Designing a minibinder against a bacterial inorganic diphosphatase

The binder covers a surface of bacterial inorganic diphosphatase made up of an exposed strand, a neighbouring helix and the loops around them.

Target sequence: MIYKWYDEISNSDEITQGDLIFDCNIPILNSGVYETIISEEHTVEEPIDVKRVNVIVLSQACDIKNEKIDSIVLCPVFPLKQLSSINSYYKSKDGRESLRQGKEPAFHLLNNYENSNLNFPYSVVEFHRIYALPKEYLKSSLVRIDQRLRLLPPYREHLAQAFARYFMRVGLPLDIDRDAIKSL

Starting binder, 89 residues: SELIRRLLREGDYLQVVQLLSEDEVNDLLNELFEEGDLKNAIMVAASFALMYRESYVVFPLSGGWQIEVVKIGDDPESITYMVRVEKVN

The predicted pose of the binder on its target:
């Protein structure tokens, strides 16, 4: 059976797990912006940069729907060709196959989606960079973007499993004492 | 107020703006300005403009001062705001 990878989603639909948000505005914290004192004769001018980044929603659908979270977890998504341009391993057949097999813990490969409305190339999700943004901010940013893609089951769940595995590199040797917790 | 101060210390400026009305944001900016906390004032003002997609916004402050936020760049890969803290009279 061949499963459909994506639906095209209008901006009026609620944000949920697996949504690809194109050109999401990500504020970059300026580590060097410090002003402590203003004299009456000084004007302070500071540029603030906001990057446009393609992102995918990793927060669980039920947590979003039930309002159990204030912020939505996102990871950046960028073309496979961009990854290959900065790391030649991914230009090789072995590197691309490793991505396809899910053997690269920091990355998750997504299928392409191309039609008359959208050109989404083969792309990777990067787990080293994690963003958390307020839900209402994300809703306000959707006005700029005509539509988004929604990653569908079972591929949505495959991504969620890859994200969980990124953090589960070492098994715990012992569990927390059950009786100690109960006696609190 | 204690929650807002914690969020400011953590750099969660979009969350600060989300929790406050426009008038409350202006009040916060006045407090920060009077305290000399320009970093947080600048970041809150810029975050307000980002959240509400303003190309231009001015927050009047005490003593004839203001914070002005102007969108000066809108490229495919980024947006740039210029934040000015200046005396206007």
């Amino acid at each position: 059976m061949i499963y459909k990878w994506y639906d095209e989603i209008s901006n009026s639909d609620e944000i949920t797990q697996g949504d690809l948000i194109f050109d999401c505005n990500i504020p970059i914290l300026n580590s060097g912006v410090y002003e402590t004192i203003i004299s009456e004769e000084h004007t302070v001018e500071e540029p603030i940069d906001v990057k446009r980044v393609n992102v995918i929603v990793l927060s669980q659908a039920c947590d979003i729907k039930n309002e159990k979270i204030d912020s939505i977890v996102l990871c950046p998504v960028f073309p496979l060709k961009q990854l290959s341009s900065i790391n030649s391993y991914y230009k090789s057949k072995d590197g691309r196959e490793s991505l396809r097999q899910g053997k690269e813990p920091a990355f998750h490969l997504l299928n392409n989606y191309e039609n008359s409305n959208l050109n989404f190339p083969y792309s990777v999700v990067e787990f080293h960079r994690i963003y958390a943004l307020p839900k209402e901010y994300l809703k306000s940013s959707l006005v700029r973007i005509d539509q988004r893609l929604r990653l569908l089951p079972p591929y949505r769940e495959h991504l969620a499993q890859a994200f969980a595995r990124y953090f589960m590199r070492v098994g715990l040797p012992l569990d927390i004492d059950r009786d100690a917790i109960k006696s609190l | 107020s204690e929650l807002i101060r914690r969020l400011l210390r953590e750099g969660d400026y979009l969350q600060v703006v989300q929790l406050l009305s426009e008038d409350e944001v202006n009040d916060l900016l006045n407090e920060l300005f009077e305290e000399g906390d320009l970093k947080n004032a600048i970041m809150v003002a810029a975050s307000f403009a980002l959240m509400y997609r303003e190309s231009y916004v001015v927050f009047p402050l005490s003593g004839g001062w203001q914070i002005e936020v102007v969108k000066i760049g809108d490229d495919p890969e980024s947006i740039t705001y210029m934040v000015r803290v200046e005396k206007v009279n």

The binder's third strand pairs with the target's backbone from Val44 to Val50, while its second and fourth helices cover target Pro27, Pro134 and Tyr137. All structures and outcomes here come from computation, and none has been measured. Each mutant is built on and compared with the parent, meaning the best design so far.

1. D75L, S78D and R84K together greatly reduce predicted binding. In the parent, binder Asp75 hydrogen-bonds through its backbone to target Arg52, Ser78 rests against target Lys51, and Arg84 forms a salt bridge with target Glu45. The mutant cannot be placed reliably on the target, and the loss cannot be assigned to any one mutation.

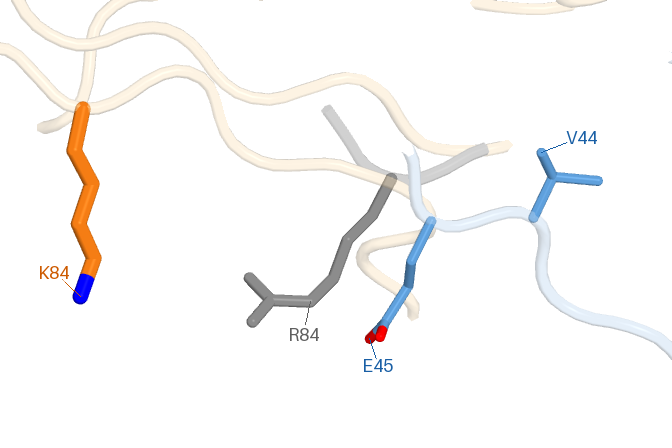
R84K overlaid on the parent's pose near target Val44 and Glu45, with the old side chain gray, the new one orange and target residues blue. Each close-up shows one of several predicted models, with close polar atoms joined by dashes; the text follows the consensus of the predictions, so the two can differ.

2. M51F improves predicted binding and is carried forward. Met51, in the binder's fourth helix, lies against target Tyr137 and makes a backbone hydrogen bond to target Ser140. Phenylalanine keeps both contacts and also reaches target Glu136, suggesting that a broad, rigid ring covers this helix better than a flexible chain.

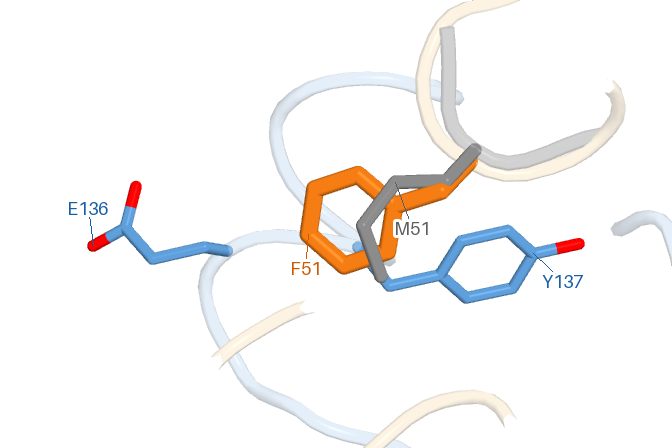
M51F beside target Glu136 and Tyr137.

3. Q18E, F51T and S78R come out far behind in the prediction. No dependable bound arrangement emerges. Binder Gln18 hydrogen-bonds to the backbone of target Glu136 in the parent, and glutamate may be repelled by that residue's charge. Threonine removes the ring from target Tyr137, and arginine adds positive charge near target Lys51 and Arg52. Any of these could contribute.

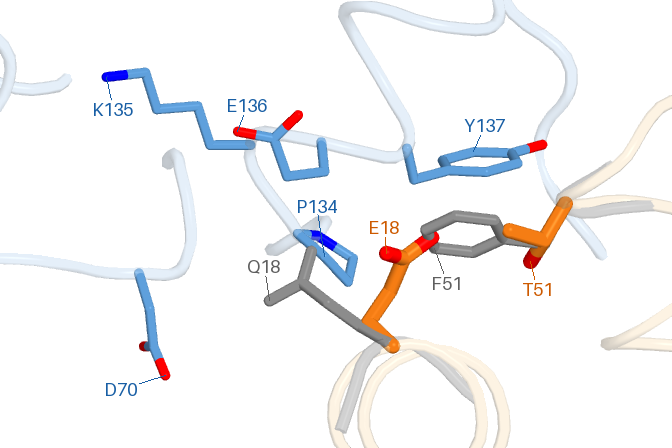
Q18E and F51T on the parent's pose, with target Pro134, Glu136 and Tyr137.

4. G73R leaves predicted binding essentially unchanged, so the parent stays. Neither glycine nor arginine at this position in the binder's second strand makes a lasting contact with the target.

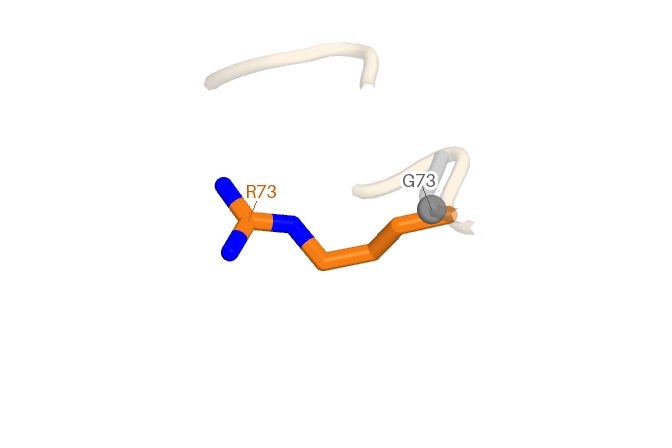
G73R, with no target residue near enough to draw.

5. Q18N comes out ahead in the prediction and joins the parent. Gln18, in the binder's second helix, touches target Pro134 and Glu136 and hydrogen-bonds to the latter's backbone. Asparagine, one carbon shorter, retains only Pro134. The smaller amide may fit more easily, but the contacts do not explain the gain.

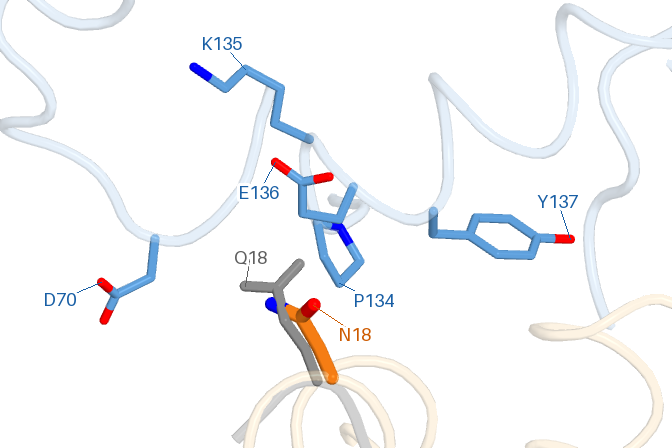
Q18N near target Pro134, Lys135 and Glu136.

6. With K39I, T80R and M82I, predicted binding is sharply reduced. Binder position 39 still touches target Tyr34. On the pairing strand, Arg80 trades threonine's hydrogen bond to target Asp49 for a salt bridge with Glu46, while Ile82 keeps target Glu45 but loses Glu46 and Pro47. Target Arg52 also loses binder Asp74 and Asp75, gaining a salt bridge with Glu77. The new charge pairs apparently fail to offset the losses.

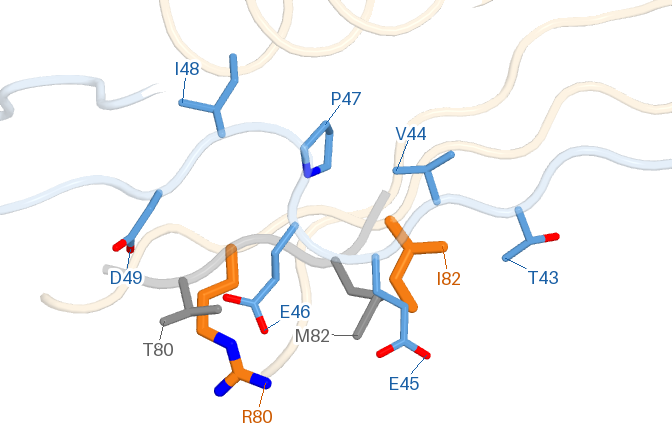
M82I and T80R along the target from Thr43 to Asp49.

7. F51K, W65Q and P76D fall far behind the parent in the prediction, leaving the binder's placement uncertain. In the parent, binder Trp65 and Pro76 only graze target His42 and Arg52, respectively, whereas Phe51 sits against the target helix. Replacing that ring with a charged chain is a plausible cause, though it is not tested alone.

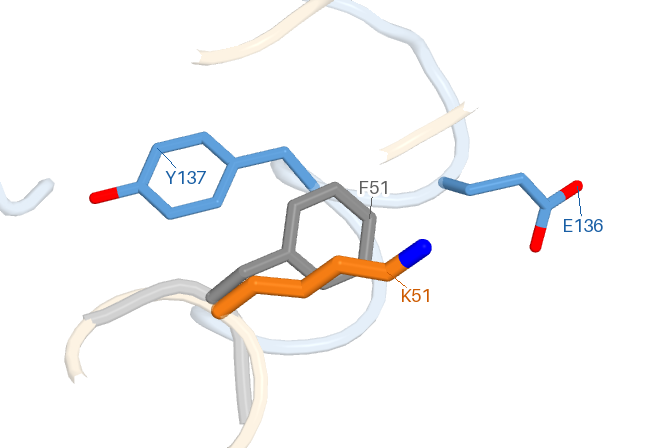
F51K on the parent's pose, beside target Glu136 and Tyr137.

8. F51I alone greatly reduces predicted binding. The parent's ring lies against target Glu136 and Tyr137, and with isoleucine no convincing complex forms in the model. Hydrophobicity thus seems insufficient here: isoleucine branches next to the backbone and may lack the reach of phenylalanine or methionine.

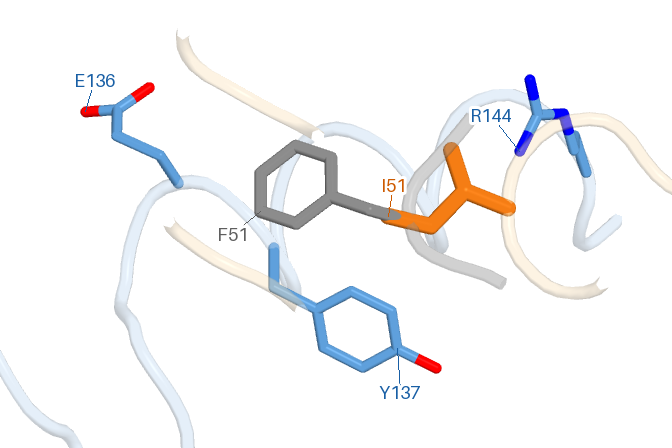
F51I with target Glu136, Tyr137 and Arg144.

9. L14A, N18Y and F51I come out far behind in the prediction, with no reliable placement. Alanine shortens binder Leu14, which touches target Pro27, Pro134 and Tyr137, and tyrosine adds bulk beside Pro134. Since F51I causes a large loss by itself, this mutant says little about the other two mutations.

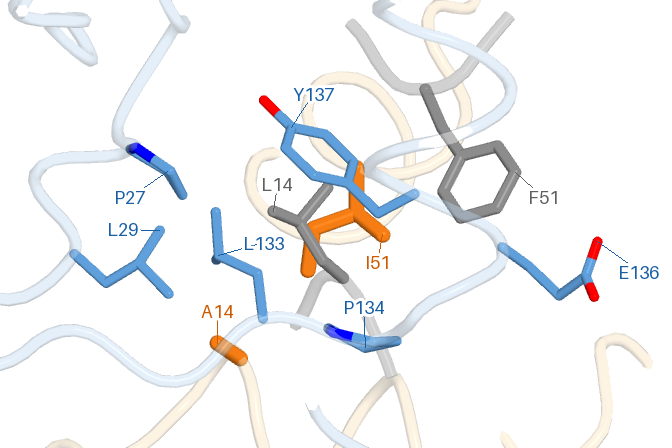
F51I and L14A around target Pro27, Pro134 and Tyr137.

10. F51Y reduces predicted binding. Binder Tyr51 still meets target Tyr137, but loses phenylalanine's contact with Glu136 and its backbone hydrogen bond to Ser140. The added hydroxyl may shift the residue, since it needs both room and a polar partner.

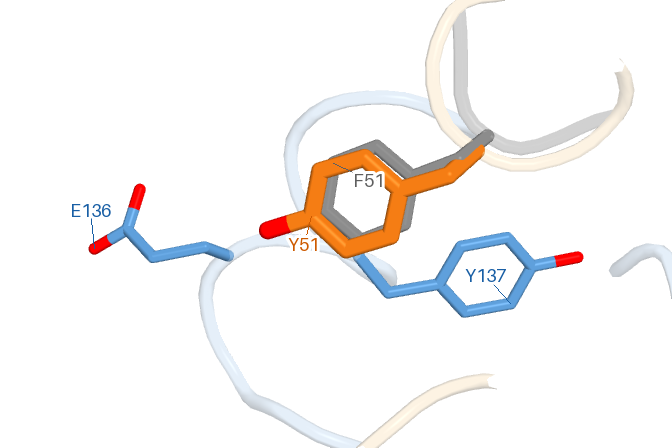
F51Y next to target Glu136 and Tyr137.

11. I79D leaves predicted binding greatly reduced. Binder Ile79 pairs with the backbone of target Val50 and leans against Arg52. Aspartate keeps the pairing and forms a salt bridge with Arg52, but binder Asp74 and Asp75 lose their bonds to that arginine, and binder Ile42 leaves target Ile48. The new charge may compete for an already engaged partner while removing useful nonpolar surface.

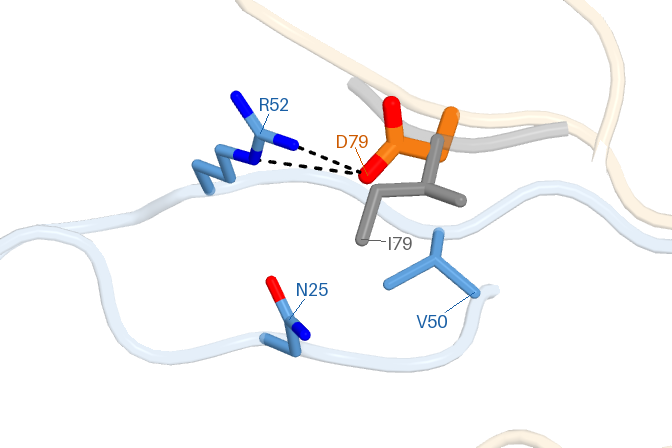
I79D among target Asn25, Val50 and Arg52.

12. L14S, N18R and E77V finish far behind in the prediction, and the bound arrangement is unresolved. Serine removes the binder leucine covering target Pro27, Pro134 and Tyr137, while arginine puts a long, charged chain near Pro134. Binder Glu77 bonds to target Arg52 through backbone atoms, which valine could in principle also do. The separate effects remain unknown.

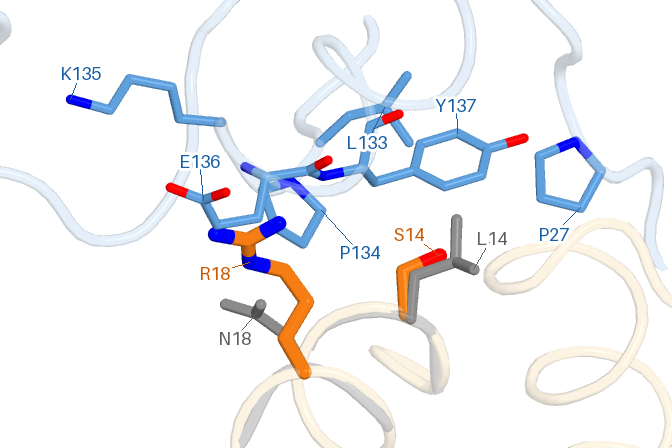
L14S and N18R on the parent's pose, near target Pro27, Pro134 and Tyr137.

13. N30Q comes out about level in the prediction and is not kept. Neither amide, in the binder's third helix, engages the target consistently. A new contact between binder Phe33 and target Ile38 brings no evident benefit.

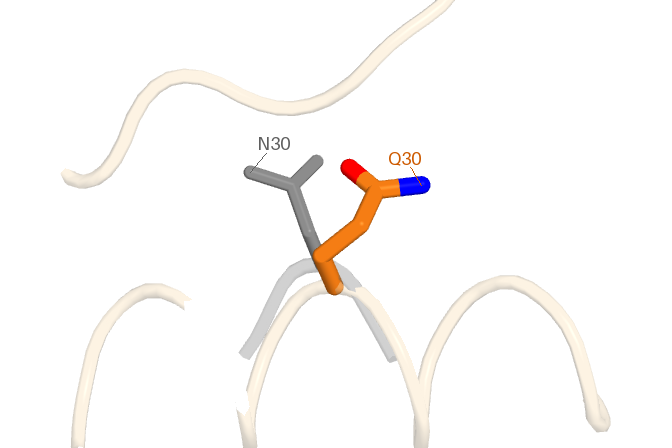
N30Q, with no target residue within drawing range.

14. G73R, S78G and I79L improve predicted binding, and all three pass into the parent. Binder Leu79 keeps the backbone bond to target Val50, and its side chain now meets Val50 instead of Arg52, while binder Tyr81 loses its Val50 contact. Binder Arg73 and Gly78 only brush the target strand. A better nonpolar fit by leucine is plausible, especially as G73R alone is neutral in mutant 4, but I79L is not isolated.

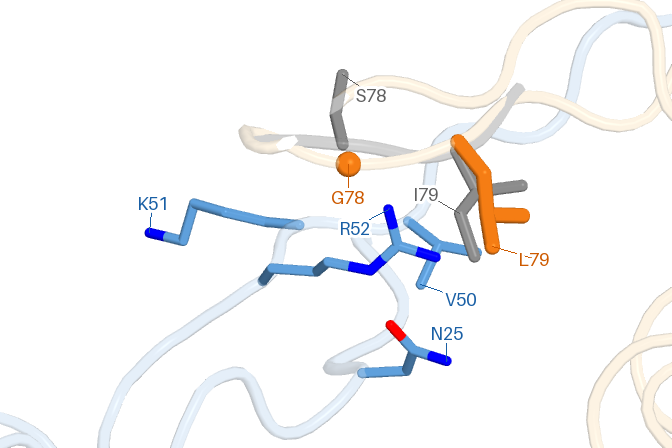
I79L and S78G beside target Val50, Lys51 and Arg52.

15. Y81V comes out behind in the prediction. On the binder's pairing strand, valine preserves the backbone bond to target Ile48 and adds side-chain contact with it. However, binder Leu50 loses target Asn25 and Tyr137, which suggests that the larger tyrosine helps position the binder's fourth helix.

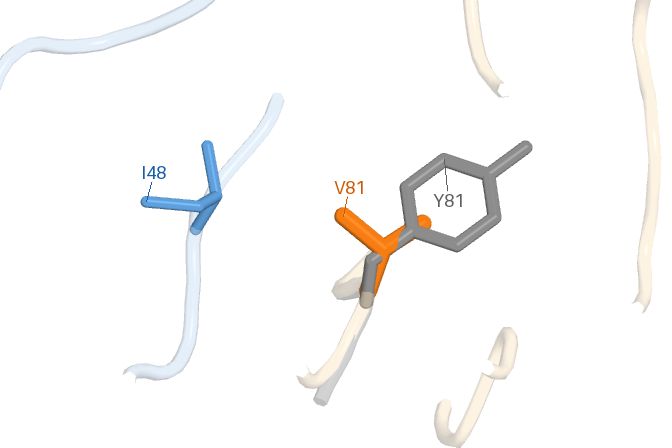
Y81V with target Ile48.

16. With L50F, predicted binding is reduced. Binder Leu50 spans target Asn25, Pro27, Val50 and Tyr137. Phenylalanine keeps Pro27 and Val50 and gains Ile48, but gives up Asn25 and Tyr137. Leucine's shape seems better suited to touching the target's strands and helix at once.

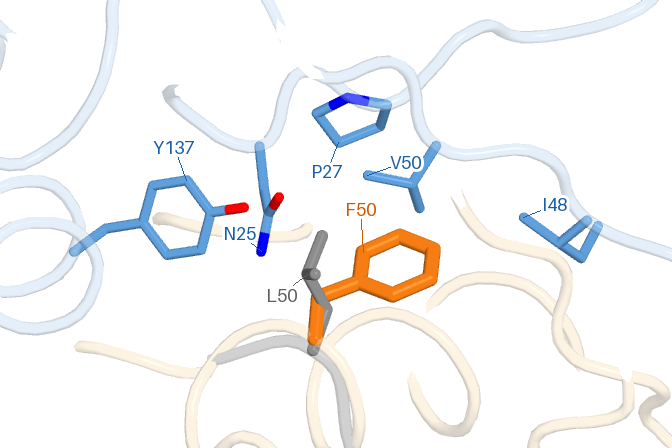
L50F among target Asn25, Pro27, Ile48, Val50 and Tyr137.

17. L79W trails the parent in the prediction. Tryptophan keeps leucine's contacts with target Val50 and adds Asn25 and Arg52, and binder Tyr81 regains Val50. Yet binder Ile42 loses target Ile48, and binder Leu50 loses Asn25. The bulky ring may gain its contacts by displacing the binder's fourth helix.

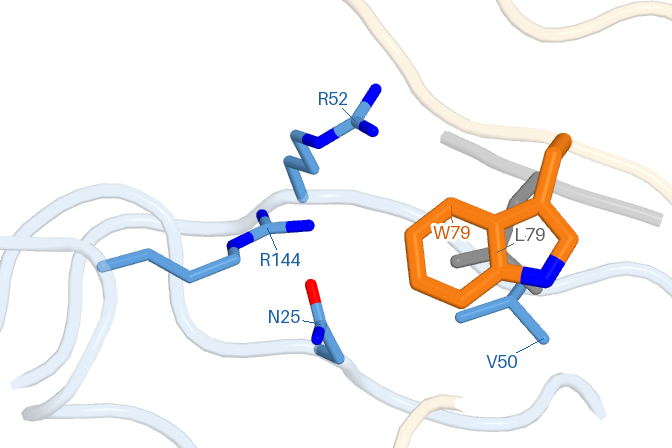
L79W near target Asn25, Val50, Arg52 and Arg144.

The best design overall is mutant 14, which carries Q18N, M51F, G73R, S78G and I79L. Its predicted binding is far better than that of the start, and its interface is modelled with confidence.

Final sequence: SELIRRLLREGDYLQVVNLLSEDEVNDLLNELFEEGDLKNAIMVAASFALFYRESYVVFPLSGGWQIEVVKIRDDPEGLTYMVRVEKVN

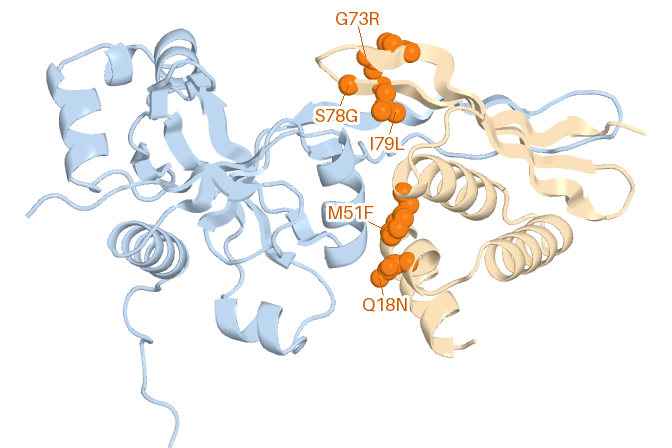
The final complex, with the target pale blue, the binder pale orange and side chains that differ from the start as orange spheres.

The predictions favor a binder that pairs with the target's exposed strand through the backbone of positions 79, 81, 83 and 85. Position 79 suits a medium-sized nonpolar side chain, with leucine in the best design. Polar contacts flank this pairing: binder Asp74 with target Arg52, Thr80 with target Asp49, and Arg84 with target Glu45.

Around target Tyr137, the favored binder has phenylalanine at 51 and leucine at 50, with a short amide at 18 and probable support from Tyr81. Binder Leu14 shares this patch, though it is never varied alone. The predictions argue against isoleucine or tyrosine at 51, phenylalanine at 50, valine at 81, and aspartate or tryptophan at 79, and more generally against new contacts that come at the cost of the fourth helix's fit.